Scientist: The target is an SMI1/KNR4 family protein from Gilliamella, possibly a single domain of it, and the binder is a 73-residue minibinder.

Target sequence: MEKTKFDDHFVKFPYKKEINGNKTNNGGIDLVKEPHRINEITEVSNYPWLKKFLIDVNSDSGLFMTFGCDYGVDDEILCGYIEFSFRPFQTKVLKSKLSCLDEDFYNYLKSLEHPGDWQIQPVDFARGSLCWESSTLYIENQIYDKAAVYFRGSEDAHCEWLLFHLRNFLVDYYPSLYPDLL

Starting binder: MVEEIVELLKEKYDPEKVEQAVEFYREGVRKLDSPEEIDAYEYQVYSKIRKHFGIKGKDLKALLKAIVEDVLS

The predicted pose of the binder on its target:
């Protein structure tokens, strides 16, 4: 996973509210600590699959948590992103593994494919549709690594498919590799 | 021309972010092995650039088109 090339100003999580109109940005809520605030996130009302992703990743027993997210249409372009990482109290054991999550995800998708079942392999579609980046943030005055996955699709169903598999990877598959950490 | 679109975009967006987007696209386009890869490159990096630079939609597409024409000339 490529490290961000942009100015690495550490942003505190939860993120600040947007000043315009008292809107709460999607990174303004710690969904692990305050899961009941899920409906304050603008995008979840229109995209039930995004709501499910956020709920499931931030569940009580989860290995990961989310920070910021976005999804919508801009000049007929469907695009978005998800920011996430290992949870702070678990990251010491897994800290070095965040940079490999992109390739681990693609290897996971490849393990689901059957030869001859597809004209285009699902992993090739995902590699073309996703862009991964790592950076840092502050949680309670401690520095943590975060991942961002940027995604795009030709239709909502493509983005839903990408997040469906990303959810299964983060919630089901990746934790199964480390049963002694649960 | 790249200079013309950059001046227009600096009236709408943060001038520093516009300059950073120009440099990002120039570096990315120069690394492509062929012109046929430009559409796939644009597709893959769009959401990342939009998030980091705050430049949106048609403005980003117009900027990349101008940079591609400049790099290939």
């Amino acid at each position: 996973m490529e490290k961000t090339k942009f100015d690495d100003h550490f942003v505190k999580f939860p993120y600040k509210k947007e000043i315009n109109g008292n809107k709460t940005n999607n990174g303004g809520i710690d969904l692990v600590k305050e899961p009941h605030r899920i409906n304050e996130i603008t995008e979840v009302s229109n995209y039930p699959w995004l709501k499910k992703f956020l709920i499931d990743v931030n569940s009580d027993s989860g290995l990961f948590m989310t920070f910021g997210c976005d999804y919508g249409v801009d000049d007929e372009i469907l695009c978005g992103y998800i920011e996430f990482s290992f949870r702070p109290f678990q990251t010491k054991v897994l800290k070095s593994k965040l940079s490999c999550l992109d390739e681990d995800f693609y290897n996971y998708l490849k393990s689901l494919e059957h030869p001859g079942d597809w004209q285009i392999q699902p992993v090739d579609f995902a590699r073309g549709s996703l862009c991964w980046e790592s950076s840092t943030l502050y949680i309670e005055n401690q520095i943590y690594d975060k991942a961002a996955v940027y995604f795009r699709g030709s239709e909502d169903a493509h983005c839903e498919w990408l997040l469906f598999h990303l959810r299964n990877f983060l919630v089901d598959y990746y934790p199964s590799l480390y049963p002694d950490l649960l | 021309m790249v200079e013309e679109i950059v001046e227009l975009l600096k009236e709408k967006y943060d001038p520093e972010k516009v300059e950073q987007a120009v440099e990002f696209y120039r570096e990315g386009v120069r690394k492509l092995d062929s012109p046929e890869e430009i559409d796939a490159y644009e597709y893959q990096v769009y959401s990342k650039i939009r998030k980091h630079f705050g430049i949106k939609g048609k403005d980003l597409k117009a900027l990349l088109k101008a940079i591609v024409e400049d790099v290939l000339s």

What is the site like?

Colleague: Mostly strands, with adjoining loops and a short helical stretch. The target offers Phe6, Ile77, Cys79 and Tyr150 for packing, among charged residues such as Asp70, Asp74, Glu133 and Arg152. The binder's third helix makes most of the contacts. All structures and binding effects here are computed, not measured.

Scientist: With the starting binder as our template, what's the effect of Tyr46His/Lys48Leu?

Colleague: Neutral, by prediction. His46 still touches the target's Ile77 and Arg152 but loses tyrosine's contacts with Asp74 and Cys79. Leu48 gives up salt bridges to the target's Glu2 and Glu133 while staying against Tyr150. The template stands.

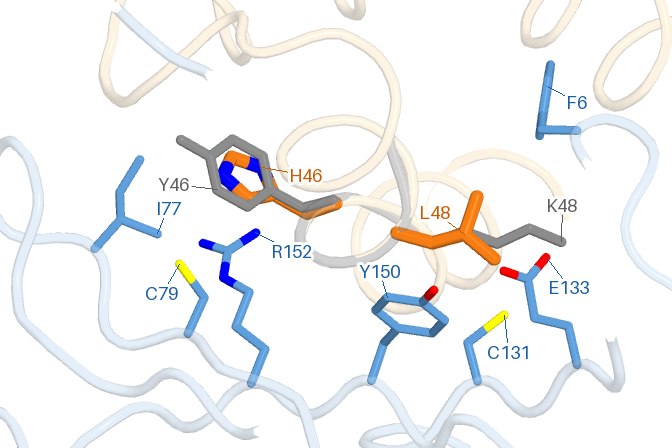
Tyr46His/Lys48Leu near target Ile77, Glu133, Tyr150 and Arg152, with old side chains gray, new ones orange and target residues blue. Only one of the repeated predictions is pictured each time, with dashes for its possible hydrogen bonds; the text goes by what most predictions agree on, which may be fewer bonds.

Scientist: Is the binder improved by Tyr46Asn?

Colleague: It appears not; predicted binding worsens. Tyrosine hydrogen-bonds to the target's Asp74 and lies against Ile77, Cys79 and Arg152. Asparagine makes no lasting contact, probably being too small to span that surface.

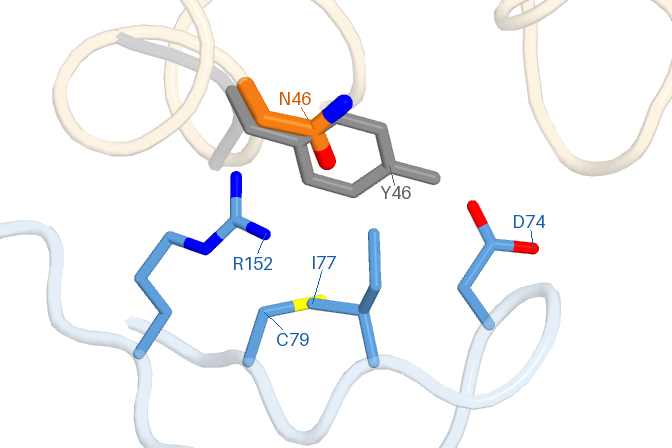
Tyr46Asn with target Asp74, Ile77, Cys79 and Arg152.

Scientist: I'm worried Phe53Ile might wreck binding. Should I be?

Colleague: No, it's predicted to leave binding about the same. Either hydrophobic side chain meets the target's Phe6, although the binder shifts and trades some polar contacts elsewhere. We keep Phe53.

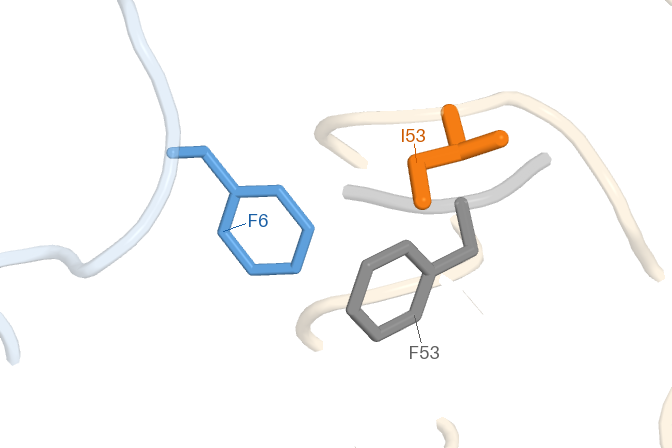
Phe53Ile beside target Phe6.

Scientist: What happens if we go with Lys56His?

Colleague: Predicted binding improves greatly, and this candidate becomes the template. Lysine in this binder loop rests against the target's Asp74, whereas histidine only grazes it. The binder's Tyr46 now packs against Asp74, and its Lys61 engages the target's Asp75. The loop may settle better, but the contacts don't explain so large a gain.

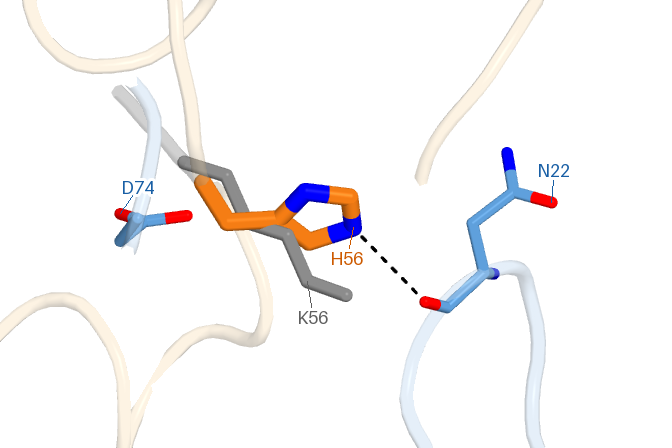
Lys56His with target Asn22 and Asp74.

Scientist: Would Gln44Leu/Lys61Gln strengthen the grip?

Colleague: Yes, it's predicted to, and both mutations join the template. Leu44 exchanges a hydrogen bond to the backbone of target Arg127 for nonpolar contact with Leu130 and Cys131. Gln61, in the fourth helix, loses the salt bridge to target Asp75 but still bonds to its backbone. Neither mutation can be credited alone.

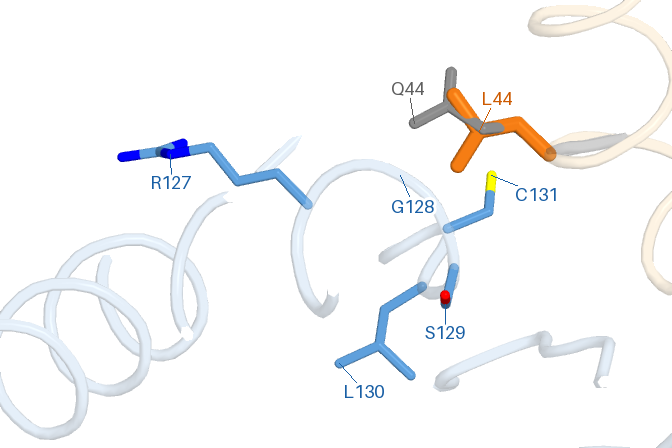
Gln44Leu beside the target stretch from Arg127 to Cys131.

Scientist: Where does Lys51Pro stand relative to the template?

Colleague: Far behind in the predictions, with no reliable bound arrangement. Lys51 lies along the target's Tyr81 and Tyr150. Proline lacks that reach and a backbone NH, so it probably disrupts the main binding helix too.

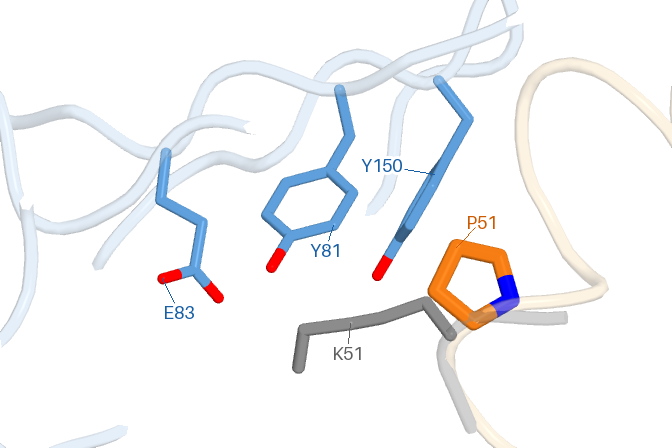
Lys51Pro laid onto the template's pose, with target Tyr81, Glu83 and Tyr150.

Scientist: What's the effect of Tyr43Phe/Ser47Gly?

Colleague: Neutral, as modelled, so neither is kept. Phe43 retains contact with the target's Arg152 and adds Gly153. Gly47 loses serine's hydrogen bond to the backbone of target Phe151 and hardly reaches Tyr150. A gain and a loss could be cancelling.

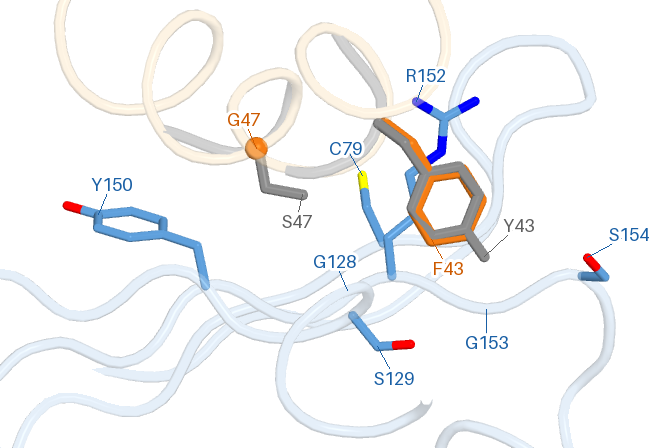
Tyr43Phe/Ser47Gly near target Tyr150, Arg152 and Gly153.

Scientist: Is the binder improved by Tyr46Met?

Colleague: It appears not; predicted binding is much worse, and no dependable pose emerges. Methionine is hydrophobic but flexible. Given that histidine is tolerated in the earlier pair and asparagine fares poorly, I infer that the target's surface around Ile77 prefers a flat ring.

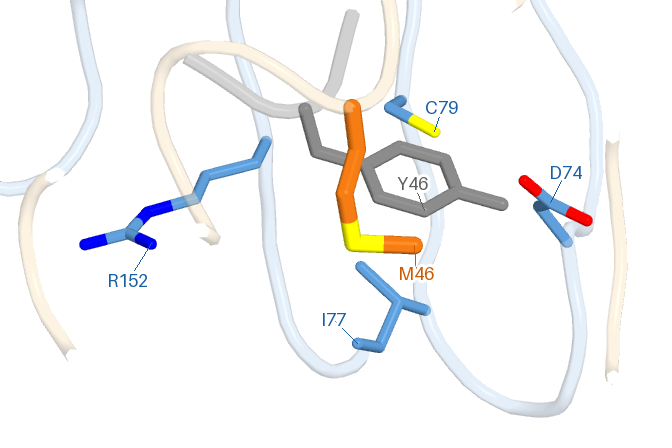
Tyr46Met with target Asp74, Ile77, Cys79 and Arg152.

Scientist: Should I worry that Phe24Tyr might wreck binding?

Colleague: No, computed binding hardly moves. Both rings reach the target's Phe6 from the binder's second helix, and the hydroxyl finds no partner on the target. The template is unchanged.

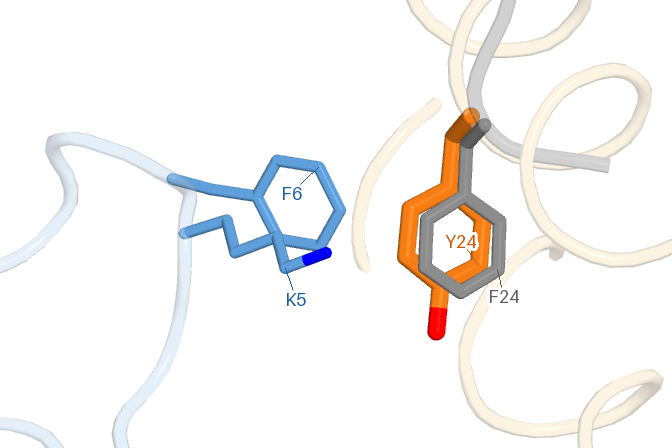
Phe24Tyr beside target Lys5 and Phe6.

Scientist: What happens with Tyr43Phe/Leu44Phe/Lys51Arg/His52Ile?

Colleague: Predicted binding gets much weaker. Both phenylalanines preserve the existing contacts. Arg51 gains bonds to the target's Tyr81 and Glu83 but approaches its positive Lys146. Ile52 loses histidine's packing against target Phe6 and its hydrogen bonds to Glu133 and Tyr150. I suspect that loss, though the mutations aren't separated here.

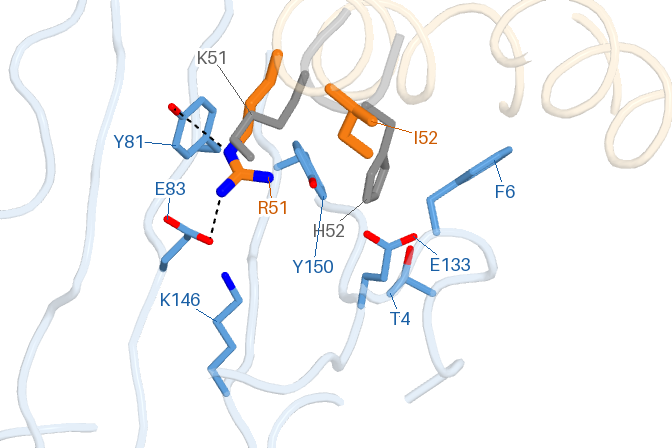
Lys51Arg/His52Ile with target Phe6, Tyr81, Glu83, Glu133, Lys146 and Tyr150.

Scientist: Would Leu44Ile/Lys48Tyr strengthen the grip?

Colleague: No, it's expected to weaken it. Ile44 touches the target's Gly128 instead of Leu130. Tyr48 adds contact with target Phe6 and Cys131, and replaces the Glu133 salt bridge with a hydrogen bond. The ring may be too bulky here, but the contacts don't settle the cause.

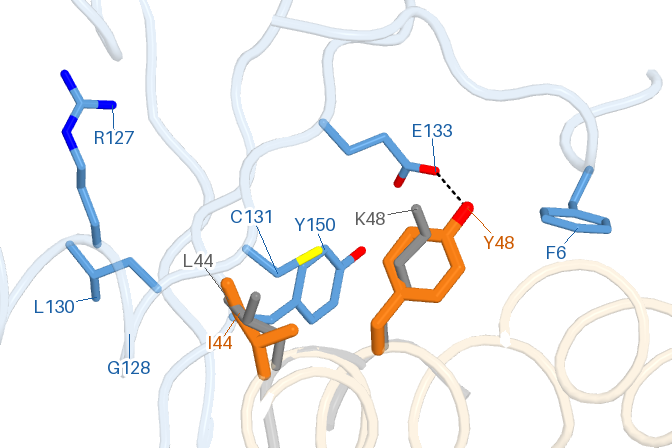
Leu44Ile/Lys48Tyr near target Gly128, Leu130, Cys131, Glu133 and Tyr150.

Scientist: Where does Lys51Arg/Gly57Ala stand?

Colleague: Behind the template, by prediction. Arg51 again pairs with the target's Glu83 while nearing Lys146. Ala57 keeps glycine's backbone bond to target Asp74, but the binder's Lys58 and Gln61 lose their hydrogen bonds to Asp75. Either charge repulsion or a less accommodating loop could be responsible.

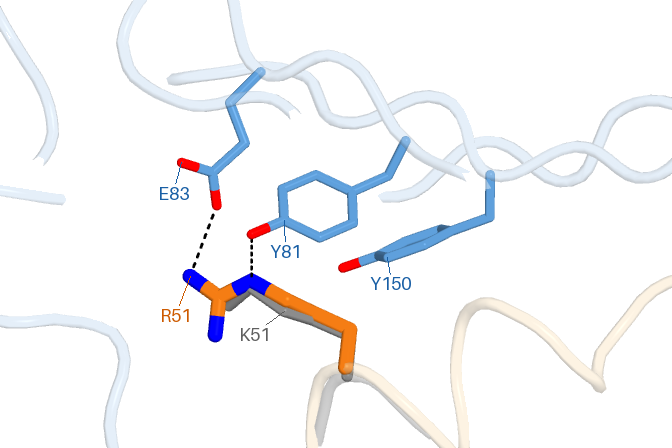
Lys51Arg with target Tyr81, Glu83 and Tyr150.

Scientist: What's the effect of Phe24Tyr/Tyr43Phe/Ser47Ala/Arg50Lys?

Colleague: Positive, in the predictions, and this becomes the template. Tyr24 stays on the target's Phe6, and Phe43 extends from target Arg152 to Ser129 and Gly153. Ala47 gives up serine's hydrogen bond but fits against Cys79 and Tyr150. Lys50 keeps the salt bridge to target Asp70, losing the one to Asp74. Alanine's packing and helical preference may help, but no mutation is shown to be responsible.

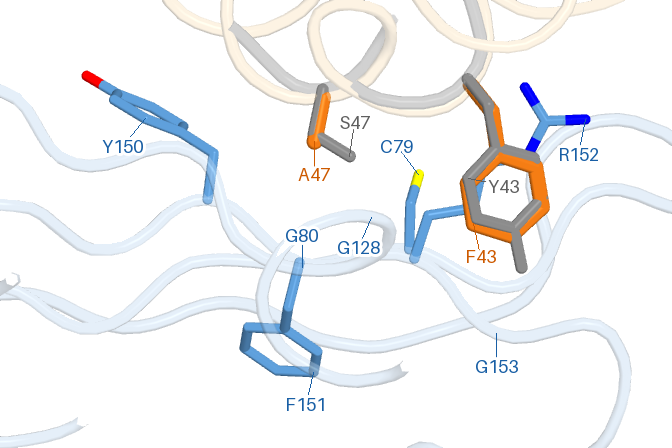
Tyr43Phe/Ser47Ala near target Cys79, Tyr150, Arg152 and Gly153.

Scientist: Is the binder improved by Lys12Leu?

Colleague: It appears not; predicted binding is essentially unchanged. Neither side chain at this first-helix position holds any contact with the target, so Lys12 stays.

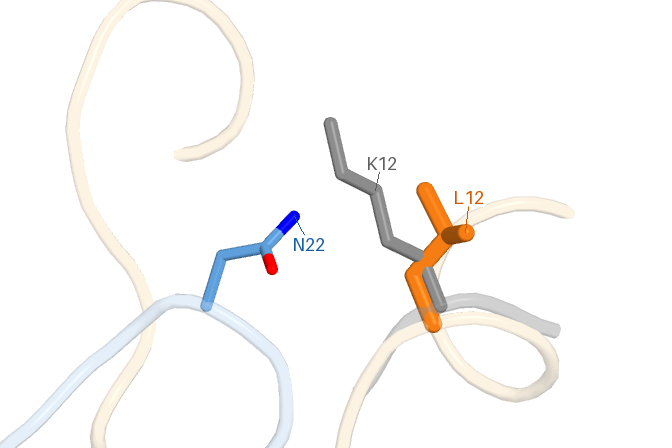
Lys12Leu with target Asn22.

Scientist: Might Lys17Arg/Tyr24Glu/His52Phe/His56Tyr wreck binding?

Colleague: Yes, it's predicted to worsen sharply. Position 17 remains off the interface. Glu24 puts a charge where a ring meets the target's Phe6, and Tyr56 leans more fully on target Asp74. Phe52 loses the hydrogen bonds to Glu133 and Tyr150, meeting the target's His9 and Phe10 instead. Several of these could contribute.

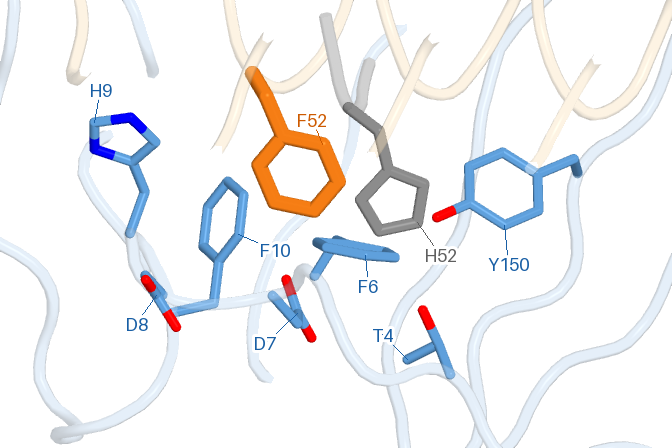
His52Phe with target Phe6, His9, Phe10 and Tyr150.

Scientist: What happens if we go with Phe43Trp?

Colleague: Modelled binding gets weaker. Tryptophan keeps the target's Arg152 and Gly153 but loses Ser129, and the binder's Tyr46 and Gln61 each lose a contact with target Asp74. The larger ring may nudge the binder out of place.

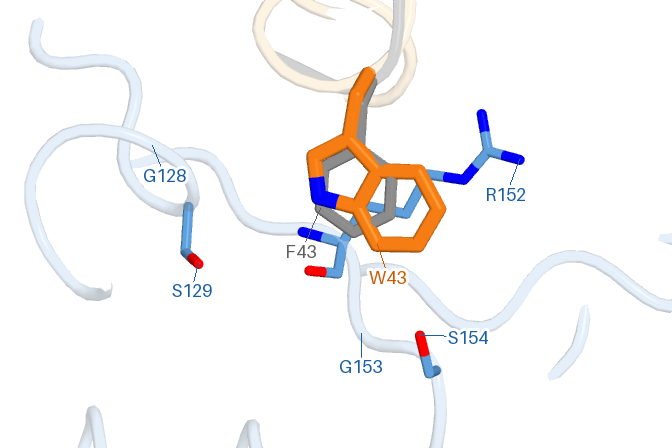
Phe43Trp with target Ser129, Arg152 and Gly153.

Scientist: Would Leu44Arg strengthen the grip?

Colleague: No, predicted binding stays roughly where it is, and Leu44 remains. Arginine keeps only the target's Gly128, losing Leu130 and Cys131, so leucine's nonpolar contacts seem dispensable.

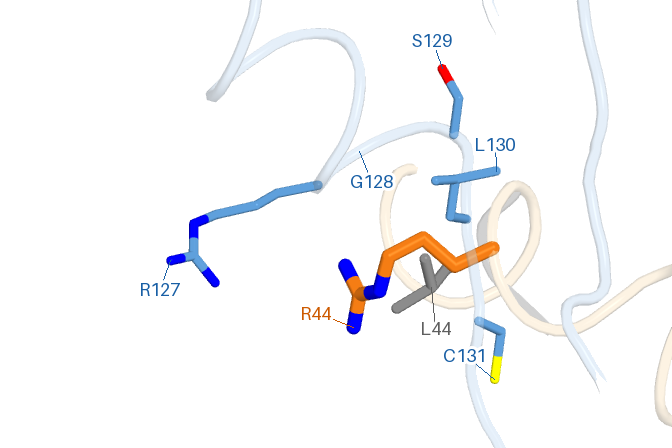
Leu44Arg with target Gly128, Leu130 and Cys131.

Scientist: Where does His52Phe alone stand?

Colleague: Behind the template in predicted binding. Phenylalanine touches the same target residues, Phe6, Glu133 and Tyr150, but cannot hydrogen-bond to the latter two. That suggests histidine's polar nitrogens matter as well as its shape.

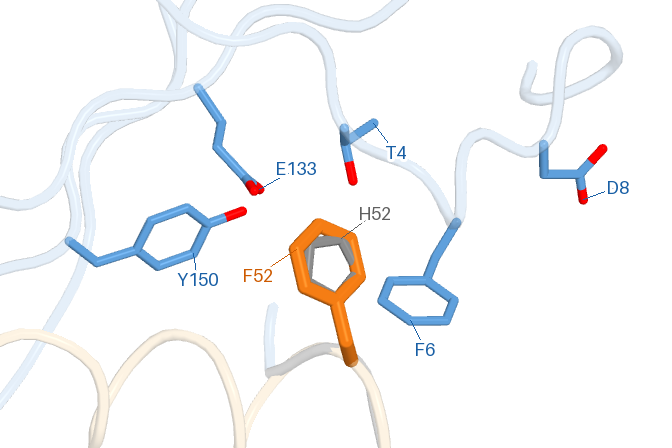
His52Phe with target Phe6, Glu133 and Tyr150.

Scientist: Which candidate is best overall?

Colleague: The one carrying Phe24Tyr/Tyr43Phe/Gln44Leu/Ser47Ala/Arg50Lys/Lys56His/Lys61Gln. It is predicted to bind far better than the starting binder, with a confidently modelled interface.

Its sequence: MVEEIVELLKEKYDPEKVEQAVEYYREGVRKLDSPEEIDAYEFLVYAKIKKHFGIHGKDLQALLKAIVEDVLS

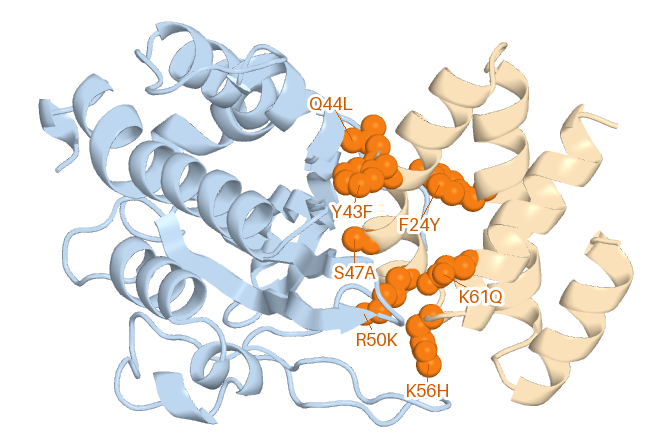
The final complex, with the target pale blue, the binder pale orange and side chains that differ from the start as orange spheres.

Scientist: So what does this target want from a binder?

Colleague: The predictions favor an intact third helix with an aromatic ring at 46, against target Asp74, Ile77 and Cys79, and histidine at 52, bonding to Glu133 and Tyr150. Histidine at binder position 56 gives the clearest single gain, for uncertain reasons.

In combination, they also favor binder Phe43 by target Arg152, a small Ala47 against Cys79 and Tyr150, Lys50 facing Asp70, Lys51 along the target's tyrosines, and Gly57 and Gln61 by Asp74 and Asp75. Rings or hydrophobic side chains at binder positions 24 and 53 cover target Phe6, while 44 accepts leucine or arginine.

They argue against proline at 51, asparagine or methionine at 46, tryptophan at 43 and purely nonpolar replacements for His52. Arg51, Tyr48, Ala57 and Glu24 deserve caution too, though they appear only alongside other mutations.